Side-chain swaps in an antibody against a DUF3263 protein

The target was a DUF3263 domain-containing protein from Pseudomonadota: MSSKEVNNARKQAHQADAELNLHLEIFGDGLAKERGWKYLLGIDAIRYYLMQKHHWTPAQLRAMSYEDLRFAMTEEIQSSTAPRDAI

The starting binder was an antibody Fv: VH: QVQLVQSGAEVKKPGSSVKVSCKASGYNFSLQFINWVRQAPGQGLEYLGIILPRINFTNYNEKFKGRVTITADKSTSTAYMELSSLRSEDTAVYYCARLVPIDDGNEENSDVWGQGTMVTVSS VL: DVVMTQSPLSLPVTLGQPASISCRSSQSLLYIPGIEALYWFQQRPGQSPRRLIYQASYRDSGVPDRFSGSGSGTDFTLKISRVEAEDVGVYYCMQALEFPLTFGQGTKLEIK

A model of the two together, with the target as the first chain:
């Protein structure tokens, strides 16, 4: 595989990860809007939601990667029909 | 009644390993972190690490990284902490604990500590 | 790691008198407005720790109202308004804002 082919595959993988992370942040914005949260958006809203739902500490939530947080949010994401506020 | 019940006391030689068990009951084991904390005789509390069984997430205090392994068996609602390359300064009571950010009056949402497991490392 | 510093480390108190324990963190423990990631534990002789106060100022269920917590940011205080014999033990503050969780050194309360 050429250097160009390797770098193109890397670019596509990074773009896919960024899209997944963006979708999670948009989902968090939706939770914040639904709940009336004034100071919490994006991933912070996801962490706060999980804190309320499962009683996890801030330290534990802040140690979790986007992938960990997305996995913890599986039921919520799957029950949503589509992201409505994706730009 | 939420409980964490730990395995019994152990006496170990330097250089060996110990594996302490922590059996949970009365709550959904897979959905809560199990924290591991130790206390040397006459000393304060020292944090080792955590596991969240549902997603198999672990994190370890850097001080013990490479020597501590935390695992969980969801089918038996049991967490395990293994400490390798034991030294005399590892002599301590080892606790498992569920630590939560609030208490809303529901027993399922309160802190719970195991009874402690004394591990003695001597030649 | 967040360093938690307690004072005093030894606290002899006369029965019925107030007691006060200070805890200072090396960084702010504010998570979001209204939520301080600071906790107080009591460890009676020969027992496991028991949480008394969560989020700096809220008492756990079953904790007597003579215990109160206050403070924000980096400075926190646990107060016992009237010390009773059953209050003998070691008191720890703990932060849960940053991994790893860290404890203060402990304050040994004893009746003089």
């Amino acid at each position: 595989m050429s250097s160009k082919e390797v770098n193109n595959a890397r670019k596509q993988a990074h773009q896919a990860d960024a899209e997944l992370n963006l979708h999670l942040e948009i989902f968090g914005d939706g939770l914040a809007k639904e709940r009336g949260w004034k100071y919490l958006l994006g991933i912070d809203a996801i962490r706060y939601y999980l804190m309320q739902k499962h009683h996890w500490t801030p330290a534990q939530l802040r140690a979790m990667s986007y992938e960990d947080l997305r996995f913890a949010m599986t039921e919520e994401i799957q029950s949503s029909t589509a992201p409505r506020d994706a730009i | 009644q939420v409980q964490l019940v730990q395995s019994g006391a152990e006496v170990k030689k330097p250089g060996s390993s110990v594996k302490v068990s922590c059996k949970a009951s009365g709550y959904n084991f897979s959905l809560q972190f199990i924290n591991w904390v130790r206390q040397a005789p006459g000393q304060g509390l020292e944090y080792l690490g955590i596991i969240l069984p549902r997603i198999n997430f672990t994190n370890y205090n850097e001080k013990f990284k490479g020597r501590v392994t935390i695992t969980a068996d969801k089918s038996t609602s049991t967490a395990y902490m293994e400490l390798s390359s034991l030294r005399s300064e590892d002599t301590a009571v080892y606790y498992c604990a569920r630590l939560v950010p609030i208490d809303d009056g529901n027993e399922e949402n309160s802190d719970v500590w195991g009874q402690g497991t004394m591990v003695t490392v001597s030649s | 790691d967040v360093v938690m510093t307690q004072s005093p480390l030894s606290l002899p108190v006369t029965l019925g008198q107030p007691a006060s324990i200070s805890c200072r963190s090396s960084q702010s423990l504010l998570y979001i407005p209204g939520i301080e990631a600071l906790y107080w534990f009591q460890q009676r002789p020969g027992q496991s720790p028991r949480r008394l106060i969560y989020q700096a100022s809220y008492r756990d269920s079953g904790v007597p109202d003579r215990f109160s917590g206050s403070g924000s940011g980096t400075d926190f205080t646990l107060k016992i308004s009237r010390v009773e014999a059953e209050d003998v033990g070691v008191y720890y503050c703990m932060q849960a804002l940053e991994f790893p969780l860290t404890f203060g050194q402990g304050t040994k309360l004893e009746i003089k």

The site centred on a target loop running from His55 through Trp56 to Thr57, flanked by helical residues including Met51, His54, Ala59 and Gln60. Binder residues are marked HC (heavy chain) or LC (light chain) and numbered sequentially along each chain, while unmarked residues belong to the target. All structures and outcomes here were computed, and none was tested experimentally. Each variant was compared with the reference, meaning the best design up to that point.

LC I32V, in CDR-L1, ranked level with the starting design. Isoleucine had rested against Leu40 and Tyr48, which the shorter valine only grazed, so a close fit there seemed dispensable.

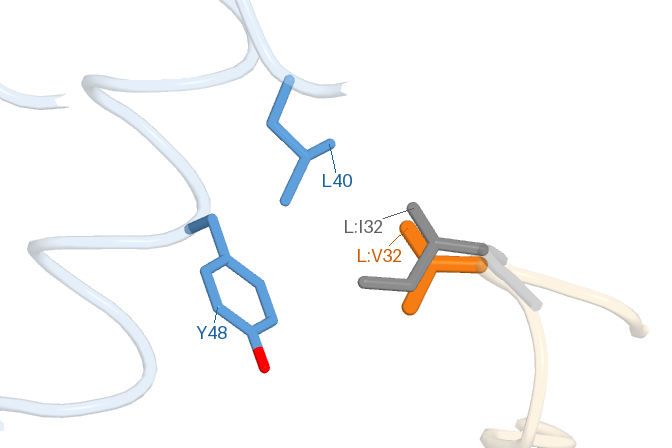
LC I32V is shown with the old side chain in gray, the new one in orange and target residues Leu40 and Tyr48 in blue. In every panel, a dashed line is a polar contact in that particular model; the text goes by what most predictions agree on, which may be fewer bonds.

HC F33S, in CDR-H1, scored about the same as the reference. Serine gave up most of the ring's contact with Trp56 and Gln60, and HC Gln32 lost its hydrogen bond to the His54 backbone. New contacts of HC Arg54 with His54 and HC Ile55 with Ala72 may have compensated, although that arginine also approached the similarly charged Lys53.

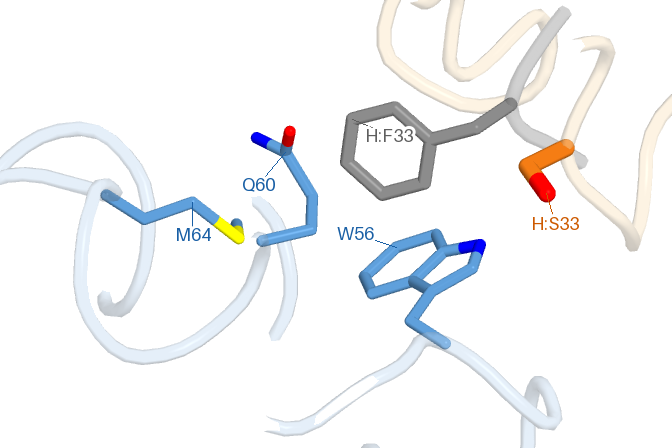
HC F33S is shown with Trp56, Gln60 and Met64 of the target.

The CDR-H2 swap HC L52M underperformed in silico. Leucine had leaned on Trp56, and a flexible methionine might fit that ring less well, but the variant's modelled placement was too uncertain to support an explanation.

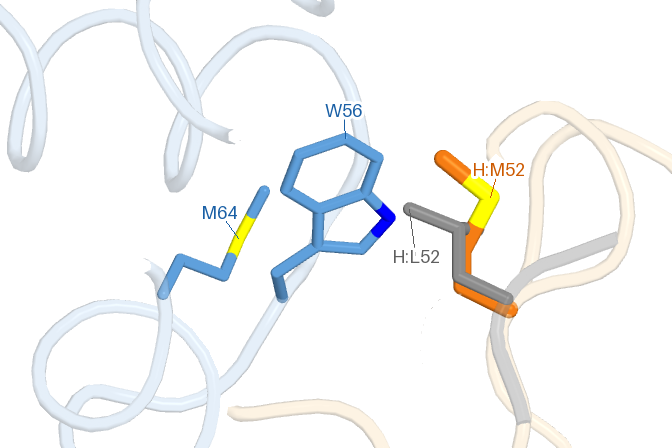
HC L52M appears beside target residues Trp56 and Met64.

HC L31M, in CDR-H1, left the ranking essentially unchanged. Methionine added contact with His54 and retained the hydrogen bond to Trp56, which came from the binder's backbone and so probably needed no particular side chain.

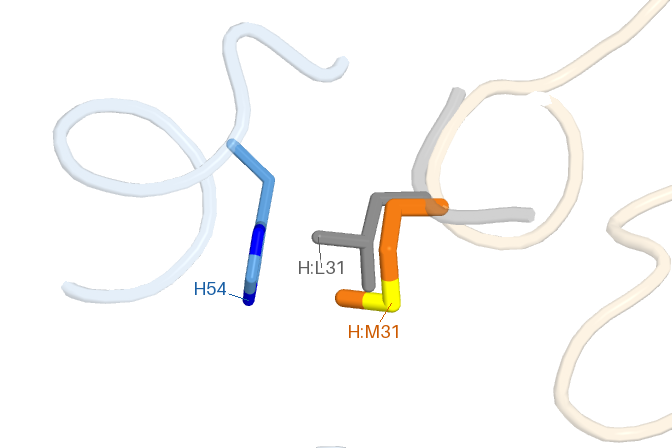
HC L31M is drawn next to the target's His54.

LC F99M, in CDR-L3, was predicted to strengthen binding and became the reference. Phenylalanine had only brushed Ala59 and Ala63, whereas methionine settled against both. These small side chains lay a helical turn apart, forming a surface that a flexible chain may follow better than a rigid ring.

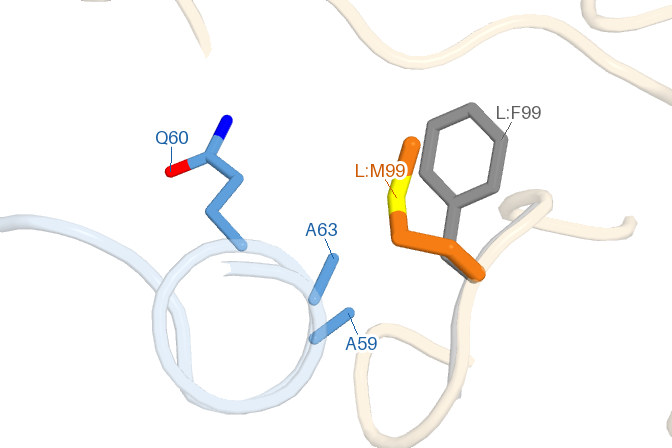
LC F99M is shown with target residues Ala59, Gln60 and Ala63.

HC F33I ranked worse than this new reference. Like phenylalanine, isoleucine contacted Trp56 and Gln60. Elsewhere, LC Ile35 left Met51 while other binder residues gained contacts with Gln60 and Tyr39, a mixed picture with no clear cause for the drop.

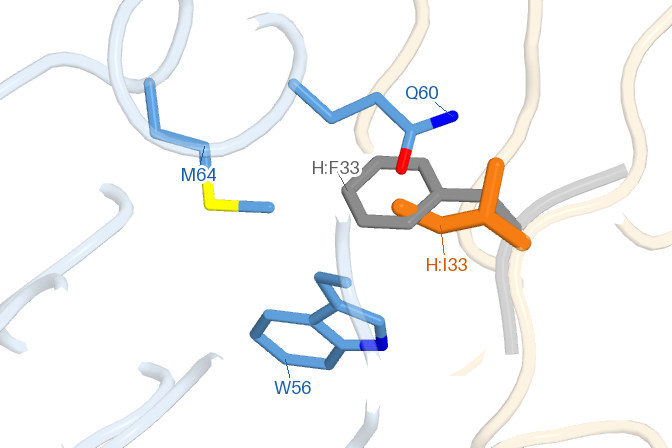
HC F33I appears with the target's Trp56, Gln60 and Met64.

HC F33W scored far below the reference. Tryptophan kept the old contacts, reached Met64 and hydrogen-bonded to Gln60. However, HC Pro101 and LC Ile35 both lost Met51, and LC Met99 lost Ala63. The bulkier ring may have made its local gains at the expense of the wider fit.

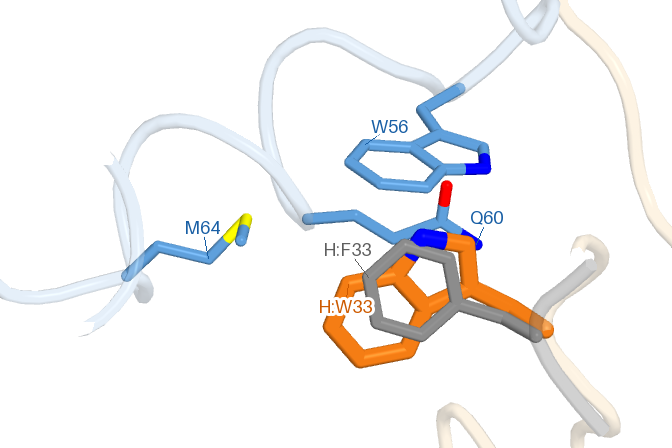
HC F33W is drawn among target residues Trp56, Gln60 and Met64.

In CDR-H3, HC N109D was expected to hurt binding. Aspartate stayed against His55 but lacked the hydrogen bond that asparagine made to it in this reference, and LC Ile35 slipped off Met51. Trading a neutral amide for a charged group unable to donate a hydrogen bond plausibly explained the cost.

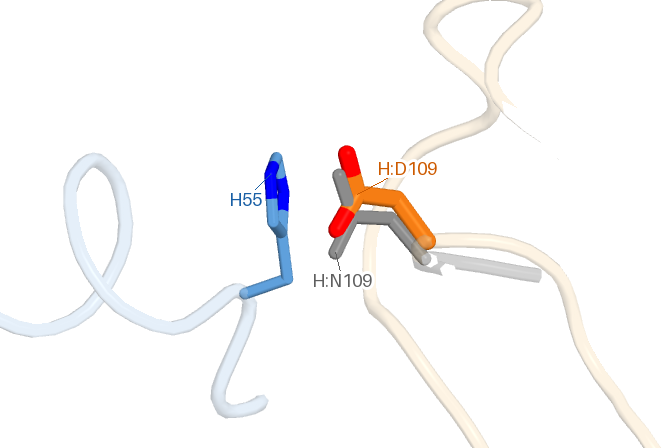
HC N109D is shown beside the target's His55.

HC I102Y, also in CDR-H3, outperformed the reference in silico and was carried forward alongside LC F99M. Isoleucine had contacted only His55. Tyrosine lay against Met51 as well, and formed hydrogen bonds with His55 and the Gln52 backbone. An aromatic ring tipped with a hydroxyl appeared well suited to this partly polar patch.

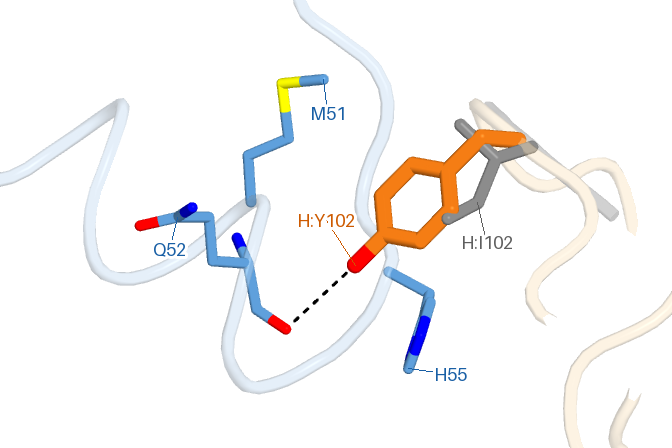
HC I102Y appears with target residues Met51, Gln52 and His55.

The CDR-H1 swap HC Q32L was predicted to weaken binding. Leucine touched His55 but could not replace glutamine's hydrogen bond to the His54 backbone, and HC Tyr102 drew away from Met51. Nonpolar contact was apparently a poor substitute here.

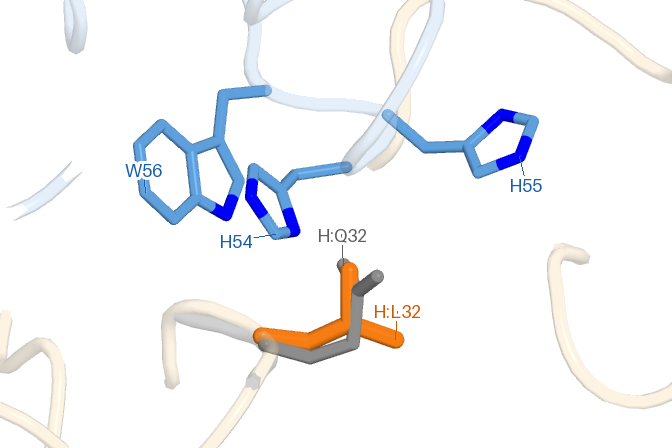
HC Q32L is drawn with the target's His54, His55 and Trp56.

HC P101A, in CDR-H3, scored above the reference and joined the retained swaps. Alanine lost proline's contact with Trp56, kept Met51, His55 and Thr57, and added a hydrogen bond between its own backbone and that of His55. Proline lacks a backbone NH, so supplying one, or relaxing the loop, may have helped. Next door, HC Tyr102 exchanged its Met51 contact for Gln52 and gained a backbone hydrogen bond to His55.

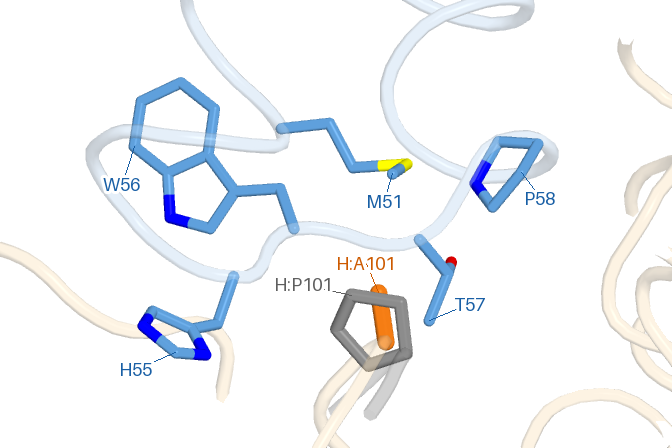
HC P101A is shown with target residues Met51, His55, Trp56, Thr57 and Pro58.

HC N35Y, in CDR-H1, ranked worse than the updated reference. Asparagine had scarcely reached Gln60, while tyrosine pressed against it and hydrogen-bonded to both it and Thr57. Contacts with Met51 and Ala59 also grew elsewhere, but LC Pro33 lost Tyr39 and LC Met99 lost Ala63. These trades did not clearly explain the result.

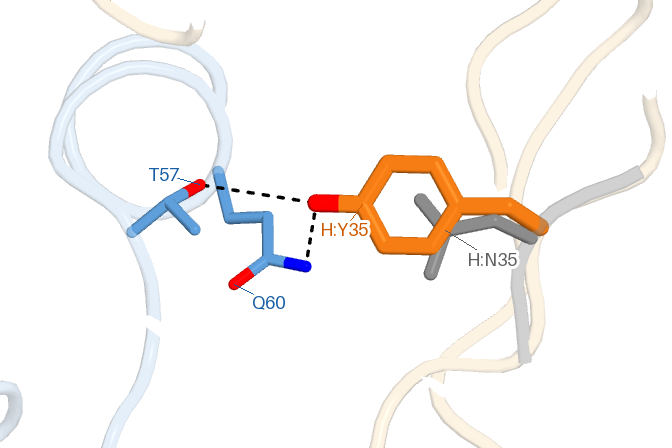
HC N35Y appears beside the target's Thr57 and Gln60.

HC F33L underperformed in silico. Leucine preserved the contacts with Trp56 and Gln60, but HC Gln32 lost its hydrogen bond to His54 and LC Pro33 left Tyr39. Serine had broken the same bond without penalty in an earlier background, so neither that loss nor the missing ring was a sufficient explanation.

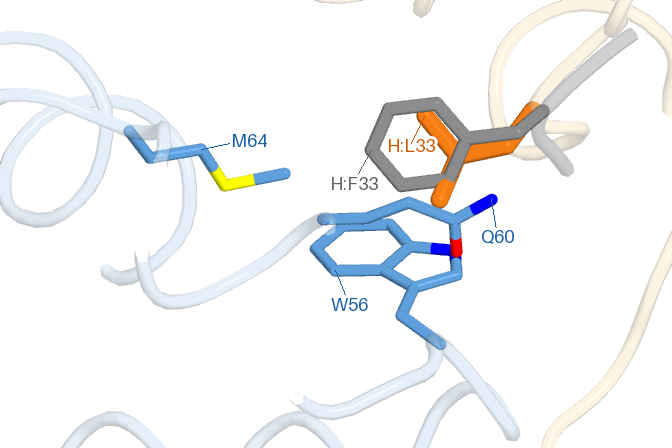
HC F33L is drawn with target residues Trp56, Gln60 and Met64.

In CDR-H2, HC F57L made no appreciable difference to the ranking. Phenylalanine had spanned Ala63, Met64 and Asp68, whereas leucine held only Met64. The light chain lost contact with Tyr39 and Ala63, though a new backbone hydrogen bond between LC Leu97 and Ala59 may have offset the losses.

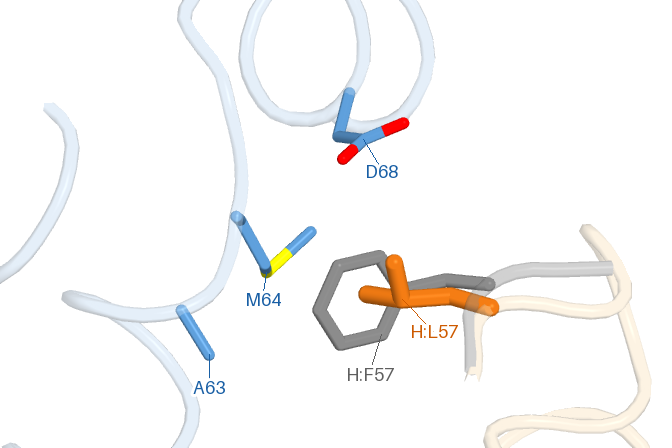
HC F57L is shown with the target's Ala63, Met64 and Asp68.

HC I55V, in the same loop, scored on a par with the reference. Isoleucine had reached Asp68 and Phe71, and valine kept just Phe71, suggesting that the Asp68 contact contributed little.

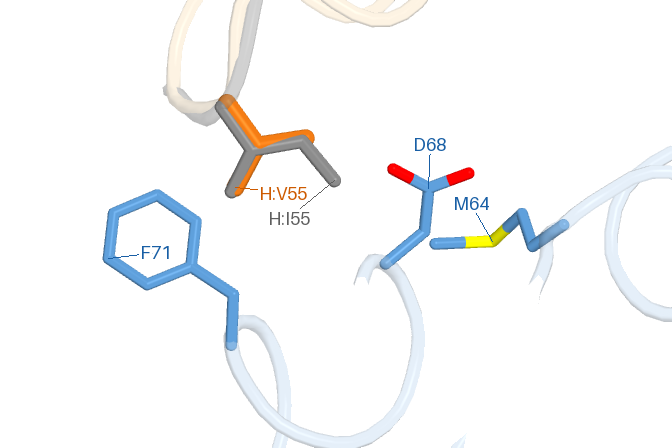
HC I55V appears with target residues Met64, Asp68 and Phe71.

HC I55N also ranked about level. Asparagine likewise retained only Phe71, which HC Arg54 now touched too, while LC Met99 lost Ala63. The position did not seem to require a hydrophobic side chain.

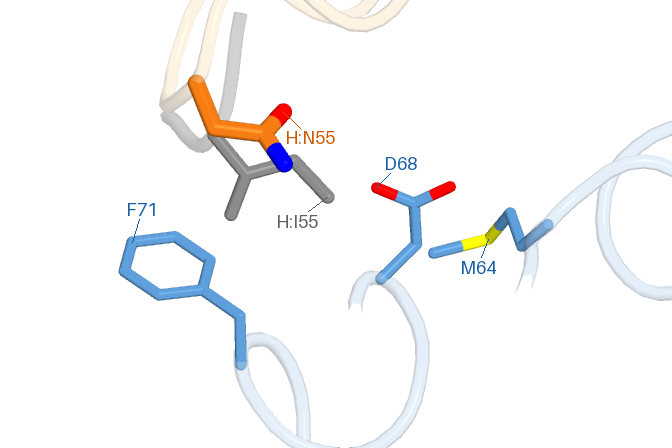
HC I55N is drawn near the target's Met64, Asp68 and Phe71.

HC L31N was expected neither to help nor to hurt, and the reference stood. Asparagine kept the backbone hydrogen bond to Trp56 and, unlike leucine, touched and hydrogen-bonded to His54. As with methionine, reaching that histidine brought no evident benefit.

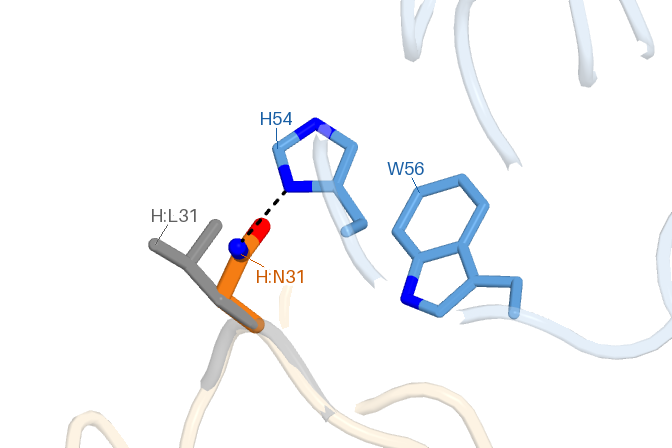
HC L31N is shown beside target residues His54 and Trp56.

The best design overall combined LC F99M, HC I102Y and HC P101A: VH: QVQLVQSGAEVKKPGSSVKVSCKASGYNFSLQFINWVRQAPGQGLEYLGIILPRINFTNYNEKFKGRVTITADKSTSTAYMELSSLRSEDTAVYYCARLVAYDDGNEENSDVWGQGTMVTVSS VL: DVVMTQSPLSLPVTLGQPASISCRSSQSLLYIPGIEALYWFQQRPGQSPRRLIYQASYRDSGVPDRFSGSGSGTDFTLKISRVEAEDVGVYYCMQALEMPLTFGQGTKLEIK

It ranked far better than the start, and its interface was predicted with moderate confidence.

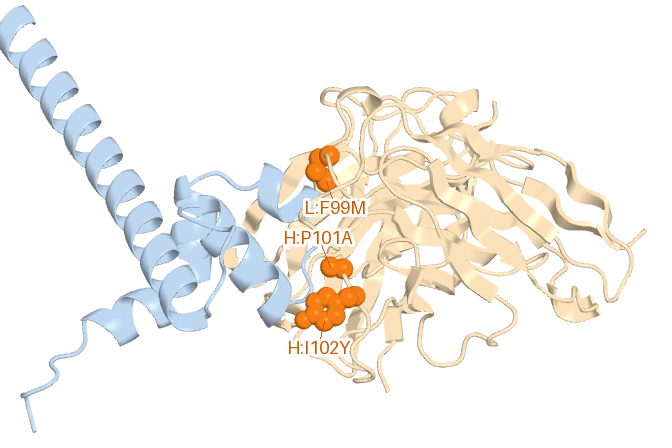
The whole final complex is shown with the target in pale blue, the binder in pale orange and the side chains changed from the start as orange spheres.

Against this target, the predictions favored hydrogen bonds in and around the His55 loop. That meant a small residue with a free backbone NH at HC 101, a hydrogen-bonding aromatic at HC 102, and neutral amides at HC 32 and HC 109. They also favored flexible, nonpolar methionine at LC 99 against Ala59 and Ala63, and leucine at HC 52 against Trp56. The backbone bond between LC Ala96 and Ala59 and the salt bridge from LC Glu98 to Arg62 were present in the final interface, but neither position was varied.

HC 31, HC 55, HC 57 and LC 32 tolerated the swaps tried. At HC 33, phenylalanine was never bettered and serine was tolerated, but the predictions argued against isoleucine, leucine and especially tryptophan. They also disfavored leucine at HC 32, tyrosine at HC 35, methionine at HC 52 and aspartate at HC 109. Adding bulk near Gln60 was a move to avoid, even when it brought new hydrogen bonds.